The target is the ferrous iron transporter FeoA-like domain-containing protein from the Terrabacteria group.

Target sequence: MTLDELPRSGRAMVTGLDASGAARRRLMDLGVLPGVEVTAEGTSPLGDPTAYRVRDTVIALRRVQARGIHVVLWGER

Starting antibody Fv, with heavy and light chains each numbered sequentially: VH: EVQLVQSGAEVKKPGESLKISCKASGYTSDEAYYGWVRQMPGKGLEWMGIINPGDSRIRYSPSFQGQVTISADKSISTAYLQWSSLKASDTAMYYCARDSAEYLAFAYWGQGTLVTVSS VL: DIQMTQSPSSLSASVGDRVTITCQASQDVGFYLNWYQQKPGKAPKLLIYDADNLETGVPSRFSGSGSGTDFTLTISSLQPEDIATYYCQQMNGFLPGTFGQGTKVEIK

Backbone model:
Amino acid sequence: MTLDELPRSGRAMVTGLDASGAARRRLMDLGVLPGVEVTAEGTSPLGDPTAYRVRDTVIALRRVQARGIHVVLWGER
Amino acid sequence: EVQLVQSGAEVKKPGESLKISCKASGYTSDEAYYGWVRQMPGKGLEWMGIINPGDSRIRYSPSFQGQVTISADKSISTAYLQWSSLKASDTAMYYCARDSAEYLAFAYWGQGTLVTVSS
Amino acid sequence: DIQMTQSPSSLSASVGDRVTITCQASQDVGFYLNWYQQKPGKAPKLLIYDADNLETGVPSRFSGSGSGTDFTLTISSLQPEDIATYYCQQMNGFLPGTFGQGTKVEIK
């Protein structure tokens, strides 16, 4: 599944990134790496972006960005 | 190519209503927002609010909440900014803008609509 | 409400000079900070999004940096066509967006 499909308060583990180049590097610098836990913290009142917790950092990702982040539900492998 | 074409300049009197428009072309994503930005004569840019045209969810600046109405008609790719009762202090240039849906920044801008409110 | 304070309010520099404009947020905005250029009589133009990403078609002499509350727009070698007013803007979709008051750049 992709990260944009994770419901509020949902927990997942990152399995891959579709992004390349600078976009990929930024995500990786923010801690979005294979094997890392990500939690959906809440969606903007506008319906997009969604805030995700990655380790000690909260990042806002637009739905288009989150579609490029592959995940499995936490505890499912 | 994305283009935003705004309705023409308006000369109004205090107390009159007004609805100005912003028509988008070359852009088909309903994940992109419309924004409205005011610029008073000789002054800076003021973020008024944004609308998600897909579901009409709106976020207003606190300074503009209750002062204007933002709306959109997705079927004709058009956003609107509207006053029920204009004041002389509403005299300004009004820009519409859109993001790219990939990041929240106004990547595309209309030419502006000059609204003049005088007795 | 987040306030964005730009410094300086205006500056005058020579062609070829390095120009630095700063923007300070009243609270932490992460990297969700954009820069715009507005030439007289024209609509604003996006230069930089998300602190340091150069928008397509913007000359490479423009760059952005910073995170949290302190951000910088740099023009590495000022050109005559760079005469404009520059605005920062915070916008992350969770808080109402806010522009800075602007920085007017002129050529000596």

All structures and outcomes described here are computed predictions, and none has been tested experimentally.

The first variant carries heavy Y103F and light F31Y. Heavy Tyr103, in CDR-H3, only grazes target Arg62, while light Phe31, in CDR-L1, rests against Arg26 and Leu30 of a target helix. With these replacements, predicted affinity rises, and both are kept. Heavy Phe103 forms a backbone hydrogen bond with Arg62, and light Tyr31 retains the helix contacts. One ring loses a hydroxyl and the other gains one, and their contributions cannot be separated.

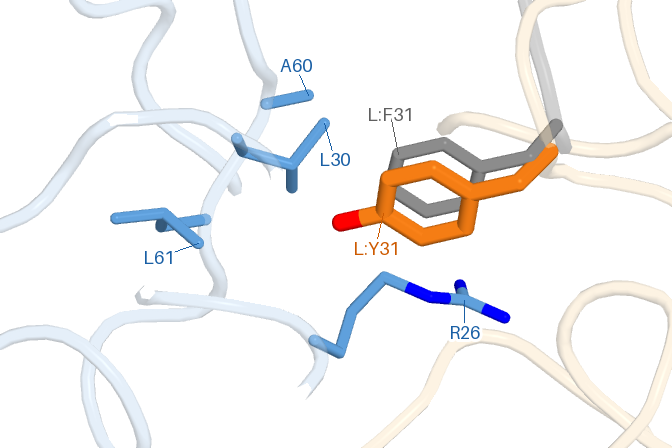
Light F31Y beside target Arg26, Leu30, Ala60 and Leu61, with the old side chain gray, the new one orange and target residues blue. Here and below, any dashes link polar atoms that lie close in one sampled model; the text goes by what most predictions agree on, which may be fewer bonds.

Variant 2 makes the replacement heavy Y33H in CDR-H1, where the tyrosine packs against target loop residues Leu46 and Asp48 and hydrogen-bonds to the Asp48 backbone. Predicted binding improves over the best design so far, and the histidine is adopted. It keeps the packing without the hydrogen bond, and heavy Arg57 gains contact with target Pro45. A shorter ring may let the loop settle more comfortably against the heavy chain.

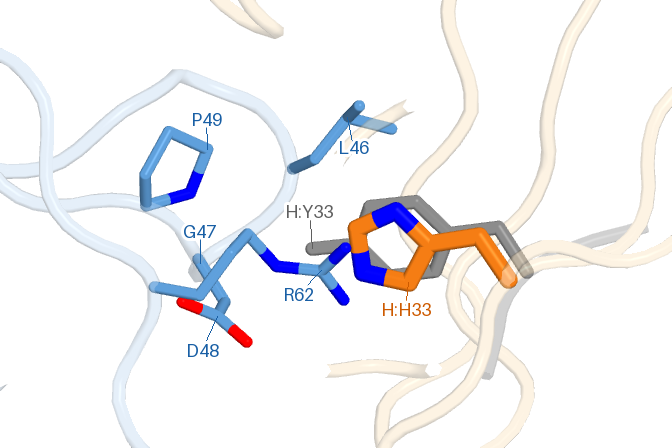
Heavy Y33H with target Leu46, Gly47, Asp48, Pro49 and Arg62.

In variant 3, heavy R57K alters a CDR-H2 arginine that lies along target Pro45, Leu46 and Gly47. The replacement has essentially no effect on predicted binding, so arginine stays. Lysine reaches Pro45 and Leu46 but not Gly47, suggesting that either long, basic side chain can cover this loop.

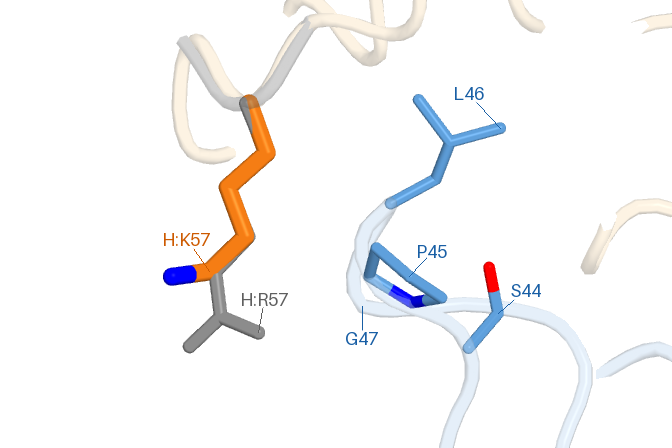
Heavy R57K with target Ser44, Pro45, Leu46 and Gly47.

Variant 4 combines heavy A32Y and heavy E102R. The alanine makes marginal contact with target Arg62, and the glutamate packs against target Val64. The model indicates impaired binding, and neither replacement is kept. Heavy Tyr32 finds no steady contact, while heavy Arg102 keeps Val64 and adds a backbone hydrogen bond with target Gln65. These contacts do not explain the decline, although added positive charge may be unwelcome near the target's Arg62, Arg63 and Arg67.

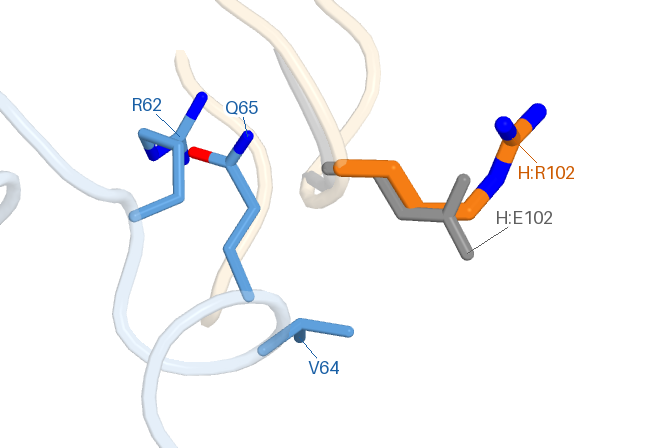
Heavy E102R with target Arg62, Val64 and Gln65.

Variant 5 introduces heavy H33F, heavy D55E and light G97A. Heavy His33 packs against target Leu46 and Asp48, heavy Asp55 brushes Leu46 and Gly47, and light Gly97 has no steady target contact. Predicted affinity rises, and all three replacements are carried forward. Heavy Phe33 extends its packing to target Arg62, and heavy Glu55 forms a salt bridge with target Arg63, while light Ala97 still makes no steady contact. Heavy Arg57 exchanges its packing on Pro45 for a hydrogen bond to that residue's backbone. A nonpolar ring beside Leu46 and an acid long enough to reach Arg63 are both plausible contributors, but neither is tested alone.

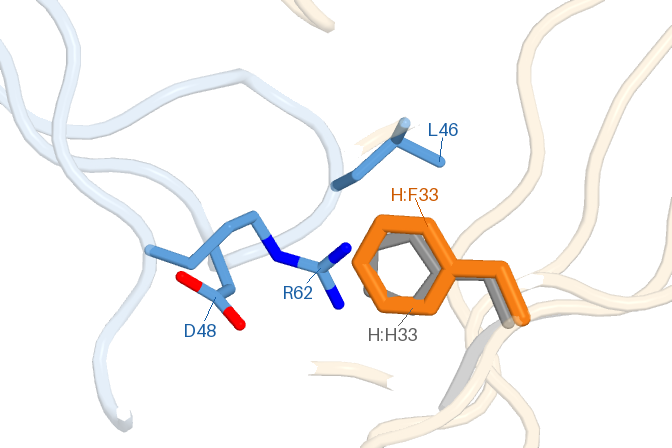
Heavy H33F with target Leu46, Asp48 and Arg62.

Variant 6 carries heavy F33I, light N92Y and light F94Q. Heavy Phe33 contacts target Leu46, Asp48 and Arg62. In CDR-L3, light Asn92 skims target Pro49 and Ala60, and light Phe94 lies across Thr43, Ser44, Pro49, Thr50, Ala51 and Ala60. Predicted binding deteriorates sharply against the best design so far, which remains variant 5. Heavy Ile33 keeps only Arg62, light Tyr92 has no steady contact, and light Gln94 just reaches Pro45. Heavy Asn52 and Glu55 gain packing on target Leu46 and Gly47, respectively, but this probably cannot offset the loss of two well-seated aromatic rings.

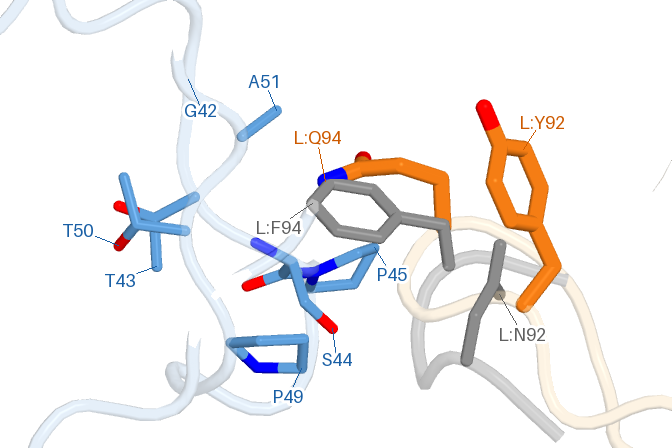
Light F94Q and N92Y with target Gly42, Thr43, Ser44, Pro45, Pro49, Thr50 and Ala51.

In variant 7, heavy F33W enlarges the ring that sits against target Leu46, Asp48 and Arg62. The replacement weakens predicted binding and is dropped. Tryptophan keeps those contacts and adds Pro49, while contact with target Gly47 passes from heavy Arg57 to heavy Glu55. The indole may be too bulky for the site, shifting the neighboring loop even as it touches more of the target.

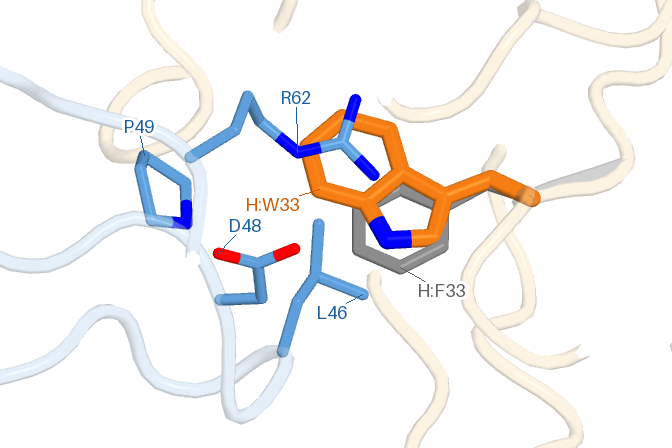
Heavy F33W with target Leu46, Asp48, Pro49 and Arg62.

Variant 8 pairs heavy F33I with heavy L104W. Both original residues pack against target Arg62, and the phenylalanine also covers Leu46 and Asp48. The model indicates severely impaired binding, and the pair is rejected. Heavy Ile33 barely reaches Asp48 and Arg62, heavy Trp104 contacts Pro49 and Arg62, and heavy Glu55 picks up Gly47. A branched side chain at heavy 33 again loses Leu46, and extra bulk at heavy 104 apparently either fails to compensate or adds a cost of its own.

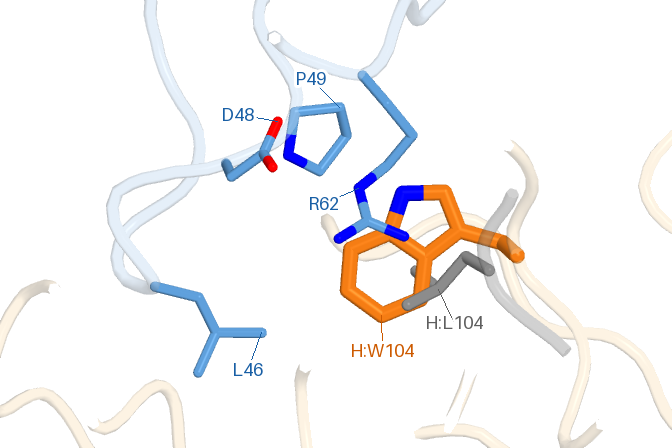
Heavy L104W with target Leu46, Asp48, Pro49 and Arg62.

Variant 9 restores two starting residues through heavy F33Y and light Y31F. Heavy Phe33 sits against target Leu46, Asp48 and Arg62, and light Tyr31 against Arg26 and Leu30. Predicted affinity falls steeply, so both reversions are discarded. Heavy Tyr33 keeps the packing and recovers its hydrogen bond to the Asp48 backbone, but heavy Arg59 loses target Pro45. Light Phe31 holds Leu30 and trades Arg26 for Ile59. Together with the first two variants, this suggests that a hydroxyl is unfavorable at heavy 33 and may be useful at light 31, though only the former has support from a single replacement.

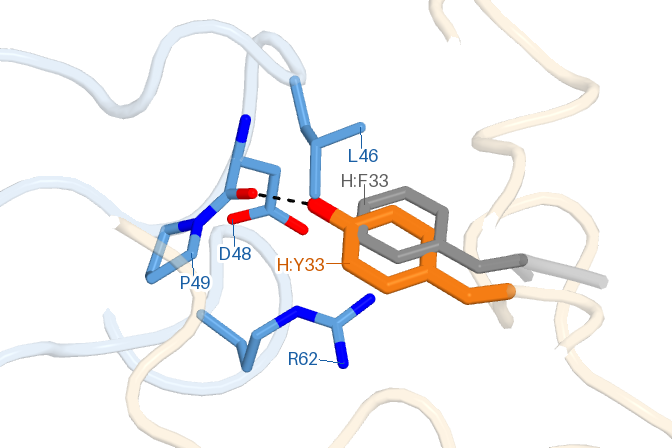
Heavy F33Y with target Leu46, Asp48, Pro49 and Arg62.

Variant 10 combines heavy R57W, E102N and L104D. Heavy Arg57 hydrogen-bonds to the backbone of target Pro45 and packs against Leu46 and Gly47, while heavy Glu102 contacts Val64 and heavy Leu104 contacts Arg62. Predicted binding deteriorates greatly against the best design so far, and nothing is kept. The model cannot place this variant on the target with confidence, so its contacts are unknown. Disturbing CDR-H2 and CDR-H3 together may remove too much support at once.

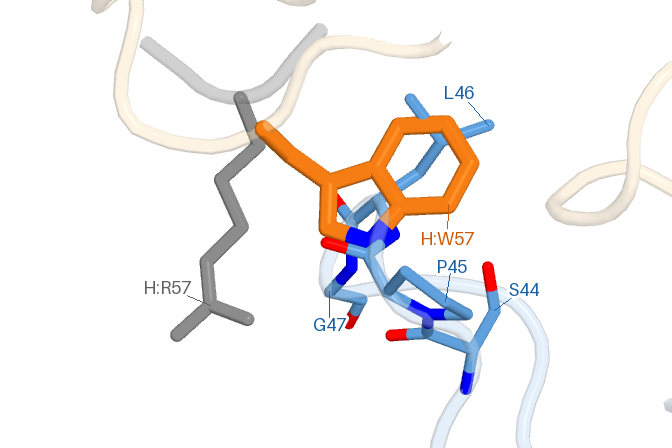
Heavy R57W, with the variant laid onto the earlier design's pose, beside target Ser44, Pro45, Leu46 and Gly47.

Variant 11 carries heavy L104F and light G93E. The leucine rests against target Arg62, and the glycine forms a backbone hydrogen bond with target Ser44. The pair greatly weakens predicted binding and is dropped. Heavy Phe104 still contacts Arg62, whereas light Glu93 loses the hydrogen bond and packs against Pro49. Glycine may permit a close backbone approach that a side chain obstructs, although the phenylalanine could share the responsibility.

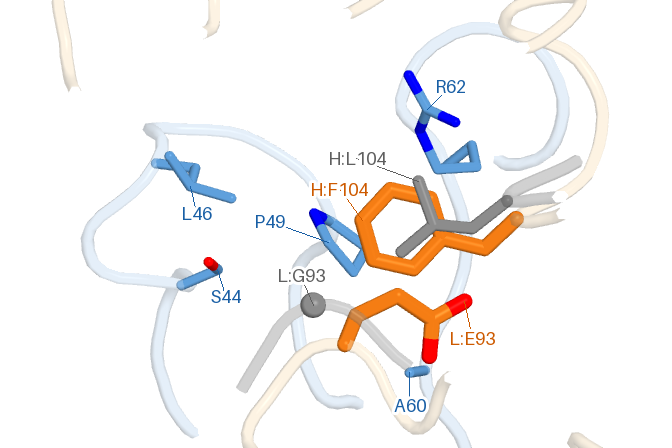
Light G93E and heavy L104F with target Ser44, Leu46, Pro49, Ala60 and Arg62.

Variant 12 introduces heavy F103D and light F94I. Heavy Phe103 has a backbone hydrogen bond with target Arg62, and light Phe94 covers the target surface from Thr43 and Ser44 across Pro49, Thr50 and Ala51 to Ala60. The model indicates impaired binding, and both phenylalanines stay. Heavy Asp103 preserves the hydrogen bond, but light Ile94 only grazes Ser44 and Pro45. The lost packing is the likelier cause, suggesting that this surface needs a broad, flat ring as well as hydrophobicity.

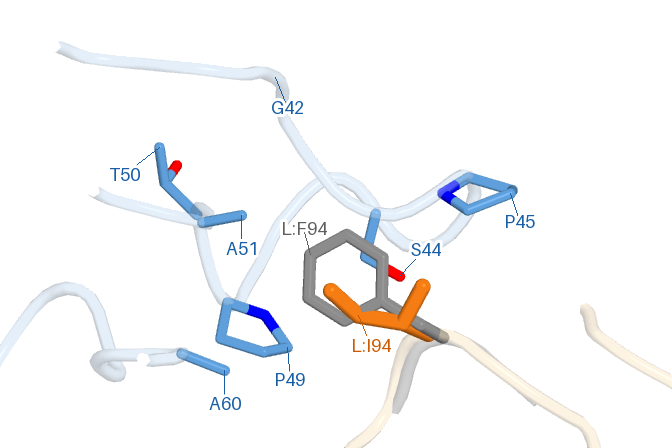
Light F94I with target Gly42, Ser44, Pro45, Pro49, Thr50, Ala51 and Ala60.

Variant 13 pairs heavy E31D with light G93E. Heavy Glu31 forms salt bridges with target Arg63 and Arg67 and a backbone hydrogen bond with Arg62, while light Gly93 bonds to Ser44. Predicted affinity falls sharply, and neither replacement is retained. Heavy Asp31 keeps those interactions and adds Val64, but lies close to the like charge of target Asp48. Light Glu93 again loses Ser44, packing against Pro49 and Ala60 instead. Light Phe94 loses Pro49 and Thr50, and light Asp50 loses its backbone hydrogen bond with target Arg26. Both charge repulsion and a displaced light chain may contribute.

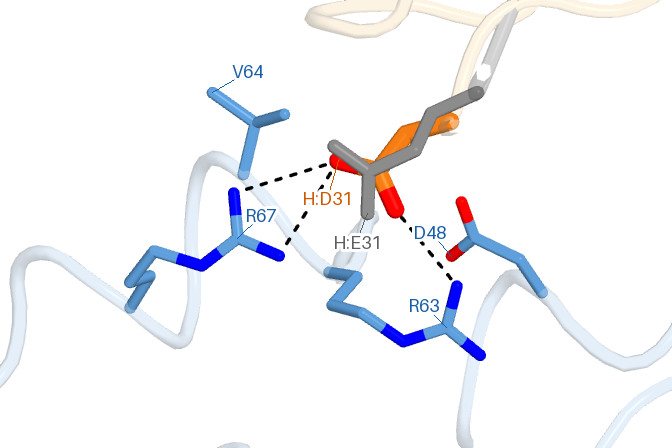
Heavy E31D with target Asp48, Arg63, Val64 and Arg67.

Variant 14 carries heavy F33L, N52Y and E55D. Heavy Phe33 packs against target Leu46, Asp48 and Arg62, heavy Asn52 hydrogen-bonds to the Leu46 backbone, and heavy Glu55 pairs with Arg63. Predicted binding deteriorates severely against the best design so far, which is left unchanged. Heavy Leu33 and Asp55 have no steady target contacts, heavy Tyr52 only brushes Leu46, and heavy Arg57 loses Gly47. The decline probably reflects the combined loss of ring packing, a hydrogen bond and a salt bridge.

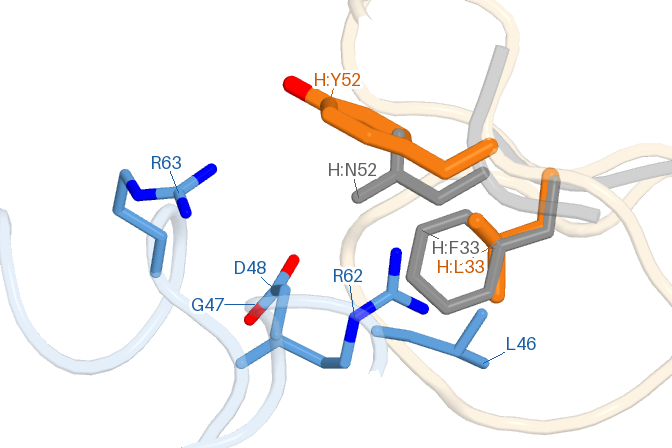
Heavy N52Y and F33L with target Leu46, Gly47, Asp48, Arg62 and Arg63.

Variant 15 combines heavy I50F and light N53D. The isoleucine packs against target Leu46, and the asparagine, in CDR-L2, lightly touches target Ala22. The pair weakens predicted binding and is not kept. Heavy Phe50 still contacts Leu46, and light Asp53 gains a salt bridge with target Arg26. The contacts offer no clear explanation, though the larger ring may crowd Leu46, and Arg26 already has an acidic partner in light Asp52.

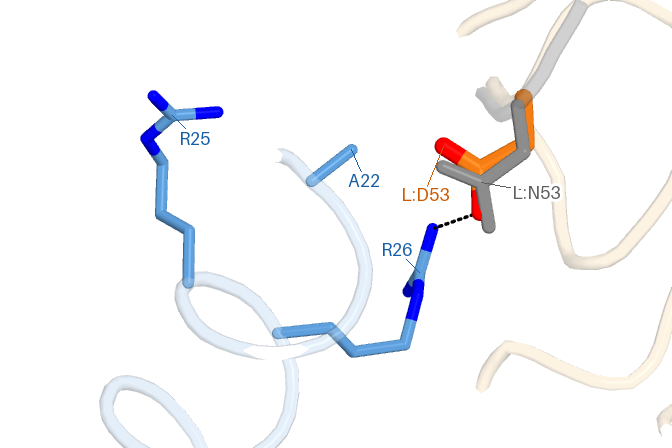
Light N53D with target Ala22, Arg25 and Arg26.

Variant 16 introduces heavy E102D and L104M, at residues that pack against target Val64 and Arg62, respectively. The model indicates essentially unaltered binding, so the best design so far stands. Heavy Asp102 makes only light contact with Arg62, Val64 and Gln65, and heavy Met104 keeps the packing on Arg62. Preserving the charge at one position and a similarly sized nonpolar chain at the other probably explains the tolerance.

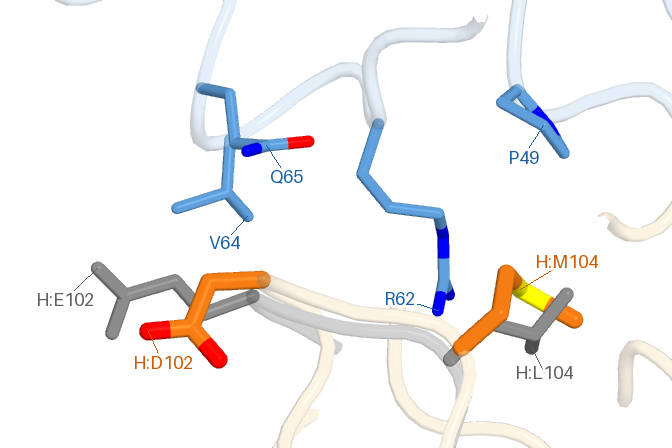
Heavy E102D and L104M with target Pro49, Arg62, Val64 and Gln65.

Variant 17 carries light D52R and N92K. Light Asp52 forms a salt bridge with target Arg26, and light Asn92 skims Pro49 and Ala60. Predicted affinity falls greatly, and both replacements are discarded. Light Arg52 pairs with target Asp29 instead, while light Lys92 has no steady contact. Light Asp50 exchanges its backbone hydrogen bond with Arg26 for packing and a salt bridge, and heavy Glu102 gains a backbone hydrogen bond with target Gln65. However, light Phe94 loses Thr50 and Ala60, so the rearranged charge pairs may come at the expense of CDR-L3 packing.

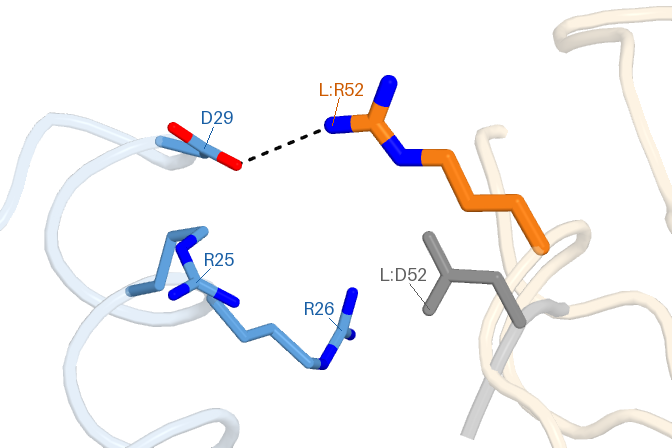
Light D52R with target Arg25, Arg26 and Asp29.

Variant 18 pairs heavy N52M with heavy R57V. Heavy Asn52 and Arg57 hydrogen-bond to the backbones of target Leu46 and Pro45, respectively, and the arginine also packs against Leu46 and Gly47. Predicted binding deteriorates sharply against the best design so far, and the pair is rejected. Heavy Met52 just reaches Leu46 and Asp48, and heavy Val57 keeps only Leu46. Neither nonpolar side chain can donate a hydrogen bond, which likely leaves the loop backbone without its partners.

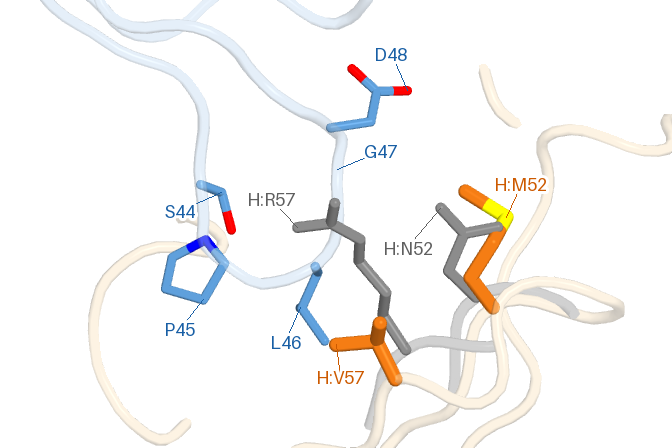
Heavy R57V and N52M with target Ser44, Pro45, Leu46, Gly47 and Asp48.

The best design overall is variant 5, which differs from the start by heavy Y33F, D55E and Y103F and light F31Y and G97A. Its interface is modelled with confidence, and its predicted binding is far better than that of the starting design.

Final sequence: VH: EVQLVQSGAEVKKPGESLKISCKASGYTSDEAFYGWVRQMPGKGLEWMGIINPGESRIRYSPSFQGQVTISADKSISTAYLQWSSLKASDTAMYYCARDSAEFLAFAYWGQGTLVTVSS VL: DIQMTQSPSSLSASVGDRVTITCQASQDVGYYLNWYQQKPGKAPKLLIYDADNLETGVPSRFSGSGSGTDFTLTISSLQPEDIATYYCQQMNGFLPATFGQGTKVEIK

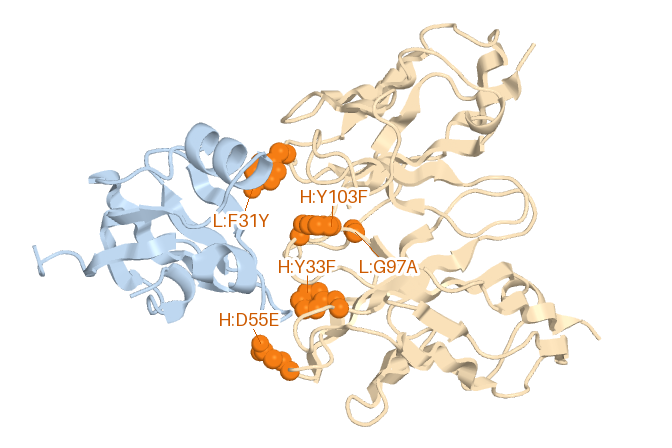
The final complex, with the target pale blue, the binder pale orange and side chains that differ from the start shown as orange spheres.

The predictions favor a binder that surrounds the target loop from Ser44 to Pro49 with fitted rings and backbone hydrogen bonds. Phenylalanine is preferred at heavy 33, against target Leu46, Asp48 and Arg62, and at light 94, over the adjoining loop and strand surface. Heavy Ile50 and Arg59 add packing on Leu46. The loop backbone is best served by light Gly93, heavy Asn52 and a long basic residue at heavy 57. On the target's arginine-rich surfaces, the predictions favor acids: glutamate at heavy 31 and 55 for Arg63 and, from heavy 31, Arg67, with heavy Asp99 for Arg62 and light Asp52 for Arg26. Light Tyr31 covers target Arg26 and Leu30, and light Tyr32 engages Ala60. In CDR-H3, an acid at heavy 102 and leucine or methionine at heavy 104 suffice beside Phe103.

The predictions disfavor tyrosine or tryptophan at heavy 33. On evidence from combined replacements only, they also disfavor losing the ring at heavy 33 or light 94, placing glutamate at light 93, enlarging heavy 50 or 104, removing the hydrogen-bond donors at heavy 52 and 57, and reversing the charge at heavy 102 or light 52.